Interviewer: A phenylalanine on a helix near the target's C-terminus sits among leucines, offering a binder a hydrophobic patch. The target is a cysteine-rich CPCC domain-containing protein from Alphaproteobacteria.

Its sequence is: MDQFLFACPCCQFPTLSERGSYDICTICWWEDDGQDNETANQVWGGPNGPYSLARARTNFKRHGHMYDVGKGIDVVENPSRARKELLRYVDSVESAAKIELELLFRLLEKERLSR

The starting minibinder, 73 residues long, is: SIFEEWFEENSKNAIKIISSVKSEEELEKIREKIEEEGKRVLLASGYTENAFPIVGFLVSLVIDRTLDELAAQ

A model of the two together, with the target as the first chain:
Amino acid sequence: MDQFLFACPCCQFPTLSERGSYDICTICWWEDDGQDNETANQVWGGPNGPYSLARARTNFKRHGHMYDVGKGIDVVENPSRARKELLRYVDSVESAAKIELELLFRLLEKERLSR
Amino acid sequence: SIFEEWFEENSKNAIKIISSVKSEEELEKIREKIEEEGKRVLLASGYTENAFPIVGFLVSLVIDRTLDELAAQ
């Protein structure tokens, strides 16, 4: 990976160019307004609407994006092939406790380029 | 690679380490320690600091999996 990317506070994927700059994580769609663990149970009401960070994290864990079921935009409700491959691989890493870094890097790049 | 072997070994030991944690503060200290170790191992594997965010990502995966397993018990 040739680029510095910060972890999204919702899904932990390295999708943000910097923290607190209102970048949208392309995996879970959380818009980074600077919330983190200390404020995770608060609803700030800005770009993330009625969702606290804690609720967004739970939603991502359950179905792959920050929104309640069926409330997300089409791109997160109907993920691309590249996103499905990336998320499926990450699920396998989590369950099998084995990682191939170069494969992970390729899948991340493929998903980013497919946008 | 050395990092990939470290990740597998660390993941196998995580439930033992995390099951004895008594507070969120203690868990965060353990997370930070594991991340710092992972960064050192990543450098030893021939990567640069540009890849450091992936360590945090992977450590978080292991911790989340382990917490889910403990909650299911």

What kind of evidence do we have?

Designer: Every structure and outcome here is a prediction, and none rests on a binding measurement.

Interviewer: What does F7L+E49R do to the starting design?

Designer: It scores far below it. Binder Phe7, on helix 1, lies against target Val93, Ala97, Lys98 and Ile99, while binder Glu49, on helix 3, only grazes target Phe4. The variant has no reliable placement. Leucine may cover less surface than the ring, but the simultaneous charge reversal prevents assigning blame.

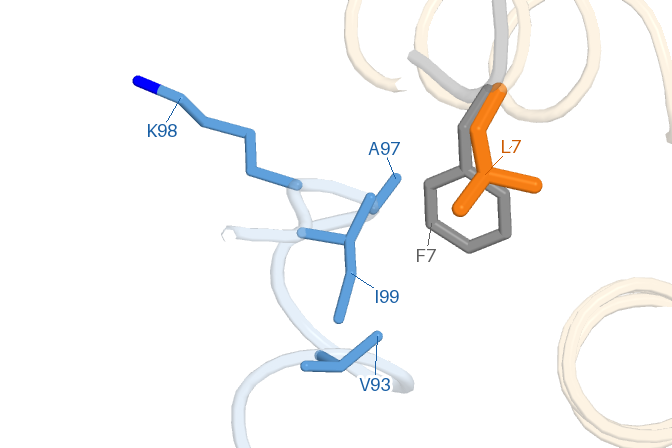
F7L is overlaid on the earlier pose, with the old side chain gray, the new one orange, and target Val93, Ala97, Lys98 and Ile99 blue. In every panel, a dashed line is a polar contact in that particular model; the discussion ignores those that don't recur across predictions.

Interviewer: And E49V alone?

Designer: It is far less likely to bind, by the model. Valine removes a charge and suits helices less well, and no dependable pose emerges. Glutamate's faint contact with target Phe4 doesn't explain so large a drop.

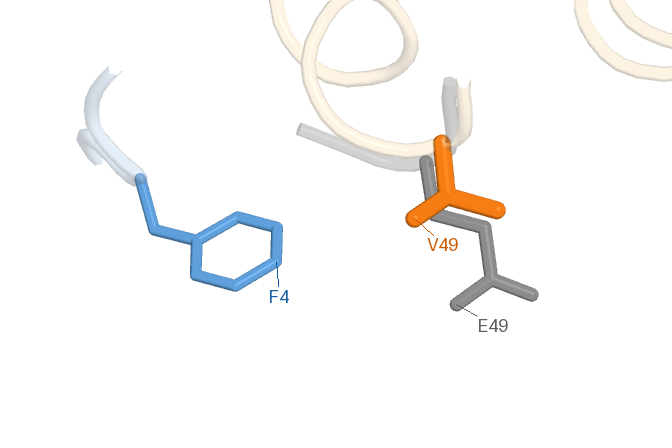
E49V is overlaid on the earlier pose beside target Phe4.

Interviewer: How about F7M+R65Y?

Designer: Expect a much weaker binder, with no settled pose. Methionine replaces the ring lying against target Val93 and Ile99. Tyrosine replaces binder Arg65, which hydrogen-bonds from helix 3 to the backbone of target Glu94 and Ser95. Either loss could matter.

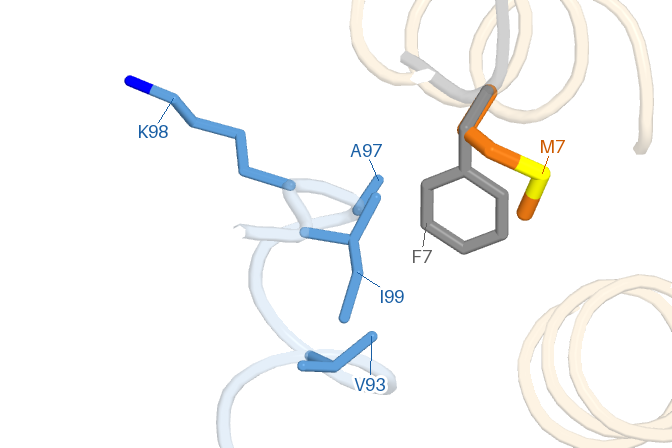
F7M is overlaid on the earlier pose among target Val93, Ala97, Lys98 and Ile99.

Interviewer: What happens with A51I?

Designer: It scores far below the starting design. Binder Ala51, on helix 3, just brushes target Phe105. A bulky, branched isoleucine may fit badly there, though the variant's placement is too uncertain to show that.

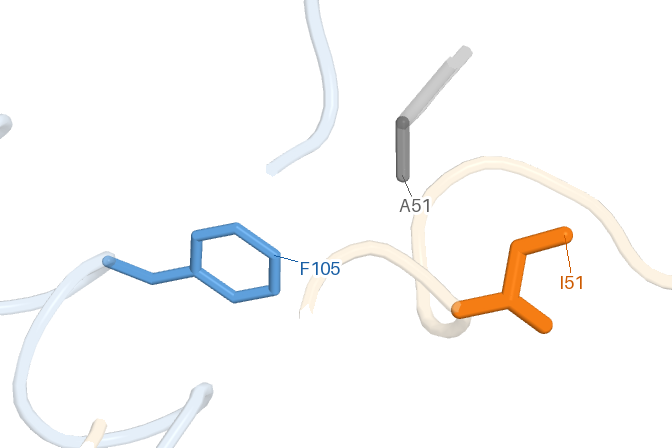
A51I is overlaid on the earlier pose beside target Phe105.

Interviewer: And E49N?

Designer: The model makes it far less likely to bind and finds no convincing pose. Asparagine keeps the position polar, so polarity alone seems insufficient. Glutamate's charge or helix preference may count for more than its light touch on target Phe4.

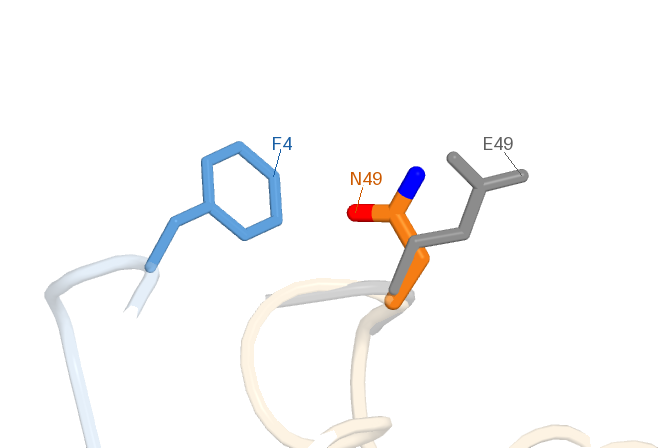
E49N is overlaid on the earlier pose near target Phe4.

Interviewer: What about F57V?

Designer: A much weaker binder is expected. Binder Phe57 reaches from helix 3 to target Gln12, Phe13, Pro14, Val90 and Leu104, bridging loop and helical residues. Valine is probably too short to span them, and the variant cannot be placed reliably.

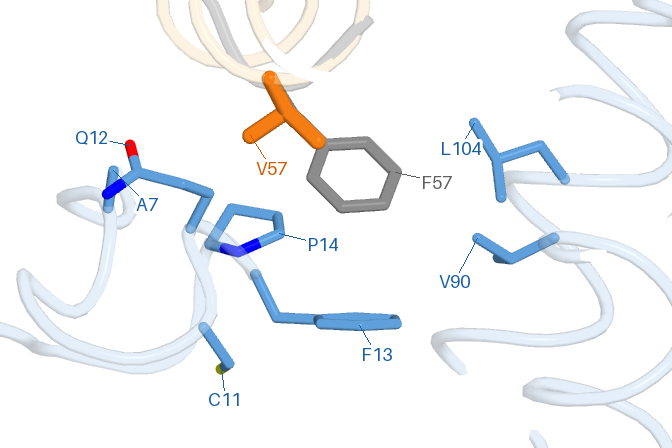
F57V is overlaid on the earlier pose among target residues including Gln12, Phe13, Pro14, Val90 and Leu104.

Interviewer: How does Y47N+L61I fare?

Designer: It scores far below the start, without a trustworthy pose. Tyr47, in a binder loop, rests on target Leu101 and Phe105 and hydrogen-bonds to Glu102. Binder Leu61, on helix 3, meets target Val90. Asparagine gives up the ring and isoleucine shifts the branch point, but their effects can't be separated.

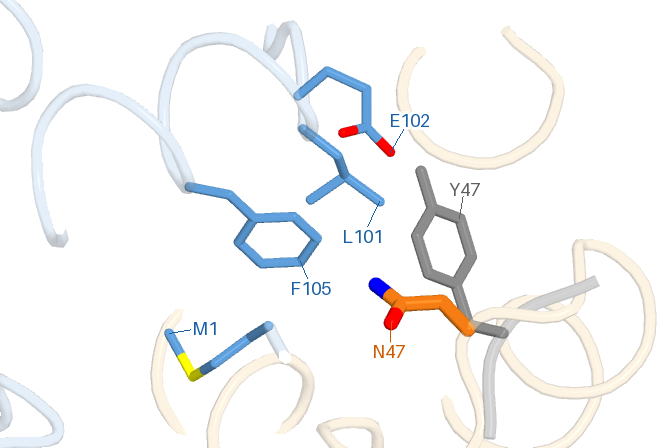
Y47N is overlaid on the earlier pose near target Met1, Leu101, Glu102 and Phe105.

Interviewer: And S60N?

Designer: Binding is far less likely, by the model. Binder Ser60, on helix 3, sits against target Gln12. There may be room only for a small side chain, although no clear pose supports that inference.

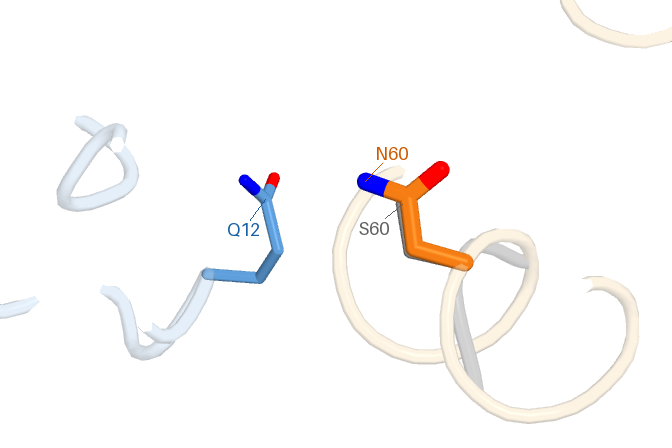
S60N is overlaid on the earlier pose beside target Gln12.

Interviewer: What about I17L+A51D?

Designer: It scores above the start and becomes the running best, so both substitutions carry forward. Binder Asp51 now nestles against target Phe105, which alanine hardly reached. Position 17, on binder helix 1, has no consistent target contact before or after. Aspartate may also suit the beginning of helix 3, where negative charge is generally favorable, but neither substitution is tested alone.

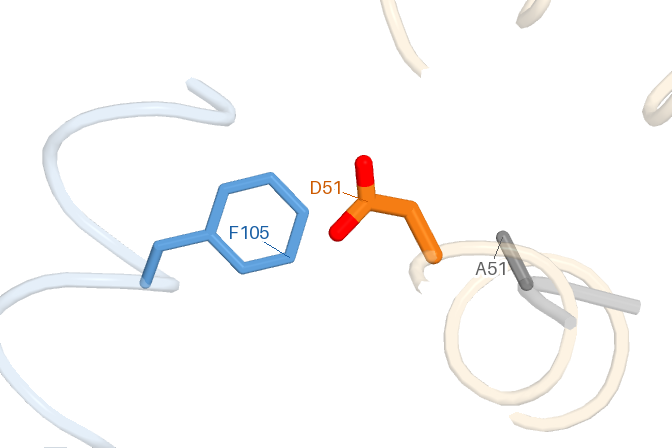
A51D is shown beside target Phe105.

Interviewer: What does E49V do on this background?

Designer: It is again expected to be a much weaker binder, with no dependable pose. Binder Glu49 now lies near target Asp2, so removing its charge might have eased repulsion. The contacts leave this result unexplained.

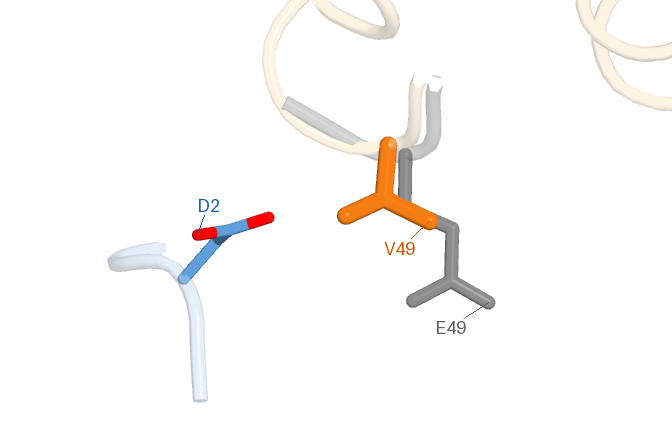
E49V is overlaid on the earlier pose near target Asp2.

Interviewer: And F57L?

Designer: That scores far below the running best. Binder Phe57 contacts target Gln12, Phe13, Pro14 and Val90, whereas leucine leaves the placement uncertain. Taken with valine, this suggests the site needs the ring's size or flatness as well as hydrophobicity.

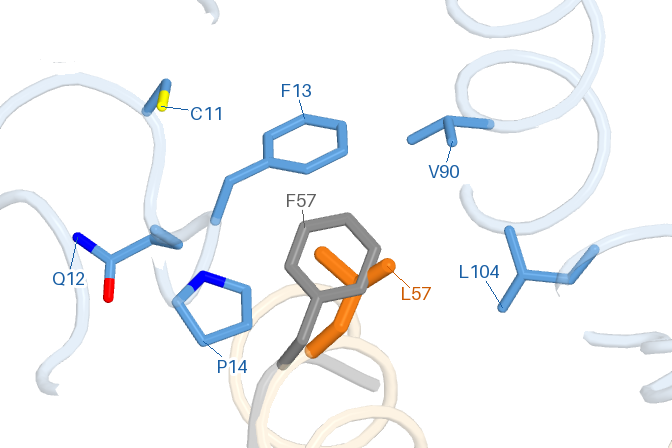
F57L is overlaid on the earlier pose among target Cys11, Gln12, Phe13, Pro14, Val90 and Leu104.

Interviewer: How about R65N?

Designer: By the model, it is far less likely to bind, and no firm pose appears. Binder Arg65 lies along target Glu94 and hydrogen-bonds to its backbone. Asparagine can donate hydrogen bonds too, but lacks the reach and positive charge that probably suit this acidic spot.

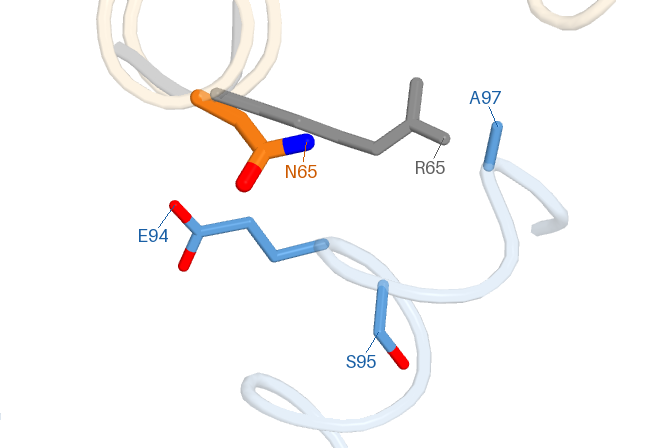
R65N is overlaid on the earlier pose near target Glu94, Ser95 and Ala97.

Interviewer: What comes of I54V+F57L?

Designer: The pair scores far below the running best and has no reliable placement. Binder Ile54, on helix 3, touches target Leu104 and Phe105, so two neighboring hydrophobic side chains shrink together. F57L already causes a large drop alone, so this says little about I54V.

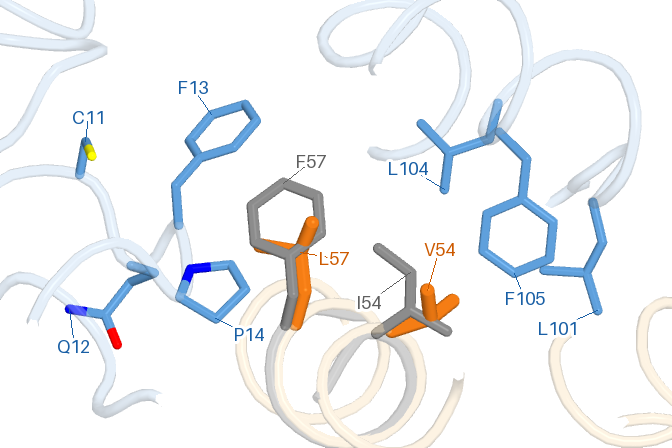
I54V+F57L is overlaid on the earlier pose near target residues including Phe13, Pro14, Leu104 and Phe105.

Interviewer: And F3Y+E24S?

Designer: It is expected to be a much weaker binder. On binder helix 1, Tyr3 keeps phenylalanine's contact with target Leu101. On helix 2, Ser24 loses glutamate's glancing contact with target Asn37. Binder Pro53 also loses its contact with target Pro14. Burying a hydroxyl could be costly, but these modest changes don't identify the cause.

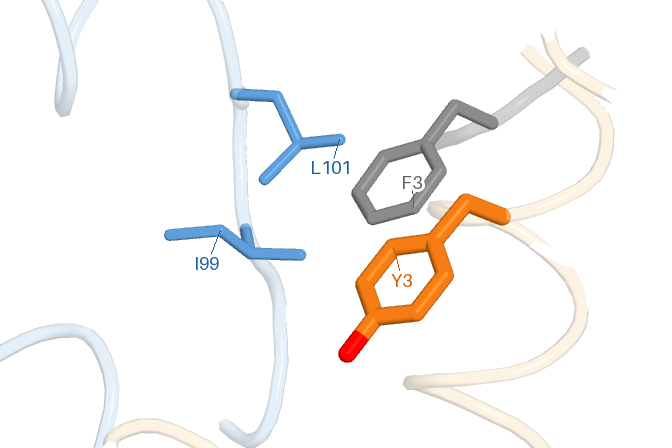
F3Y is shown with target Ile99 and Leu101.

Interviewer: What happens with F52V?

Designer: It is more likely to bind, by the model, and carries forward as the running best. Neither side chain at this helix 3 position contacts the target steadily. Nearby, though, binder Asn50 gains contact with target Gln3 and a hydrogen bond to the backbone of target Phe4, while binder Asp51 gains one to the backbone of target Met1. The smaller residue may help indirectly, letting its neighbors settle against the target's N-terminus.

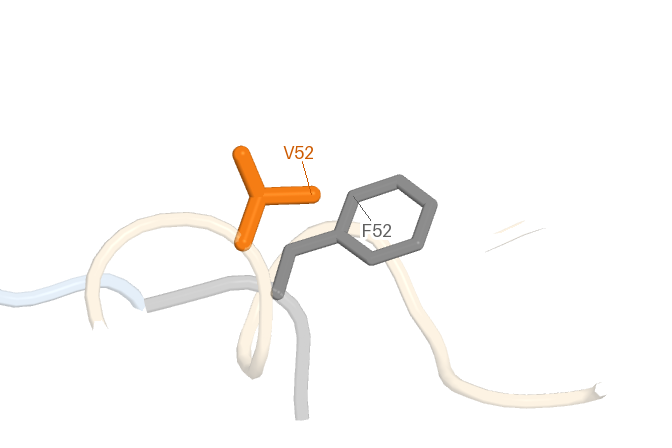
F52V is shown with no target residue close enough to draw.

Interviewer: And I54V alone?

Designer: It scores below the running best. Binder Ile54 reaches target Pro14, Leu104 and Phe105, while valine, one carbon smaller, keeps only Phe105. The three contacts just gained by binder Asn50 and Asp51 disappear too, suggesting that isoleucine helps position this end of the helix.

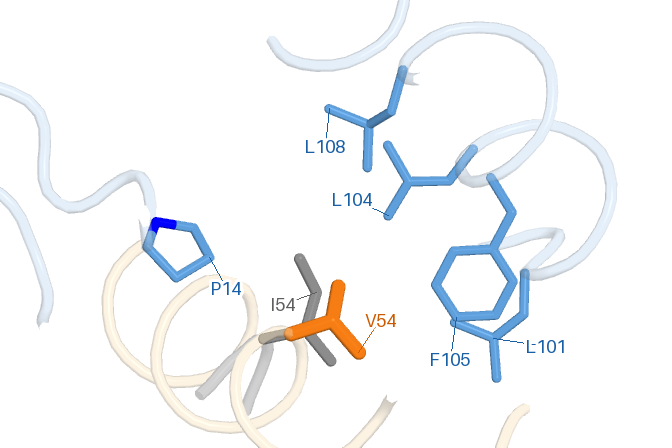
I54V is shown among target Pro14, Leu101, Leu104, Phe105 and Leu108.

Interviewer: Which design comes out best overall?

Designer: The one carrying I17L+A51D+F52V. It scores far above the start, and its interface is predicted with confidence.

Its sequence is: SIFEEWFEENSKNAIKLISSVKSEEELEKIREKIEEEGKRVLLASGYTENDVPIVGFLVSLVIDRTLDELAAQ

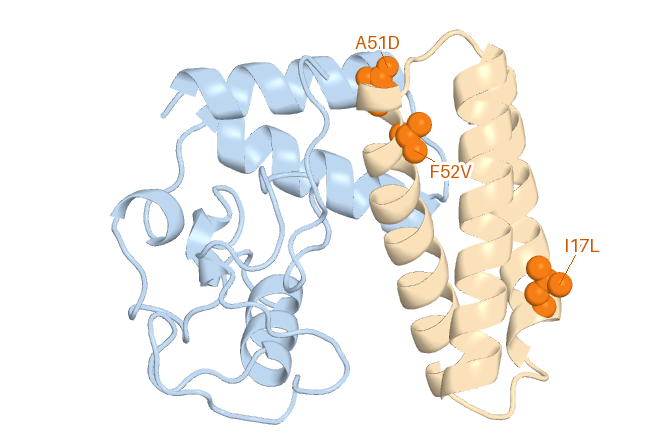
The final complex has the target in pale blue and the binder in pale orange, with the I17L+A51D+F52V side chains as orange spheres.

Interviewer: So what does this target want from a binder?

Designer: The predictions favor a hydrophobic center on binder helix 3, with aromatic Phe57 against target Gln12, Phe13 and Val90, and Ile54 against target Pro14, Leu104 and Phe105. Further along, they favor a small Ser60 beside target Gln12 and a long, positive Arg65 at the backbone of target Glu94 and Ser95.

Binder Phe3, Phe7 and Tyr47 cover the target surface from Val93 to Phe105 and seem worth keeping, as does Leu61, although each is changed only in a pair. Near the target's N-terminus, the predictions favor binder Glu49, hydrogen-bonding Asn50 and Asp51, and valine over phenylalanine at 52, with Asp51's benefit inseparable from Leu17's.

They argue against shrinking binder positions 54, 57 or 65, putting asparagine at 60 or isoleucine at 51, and replacing Glu49, however slight its contacts look.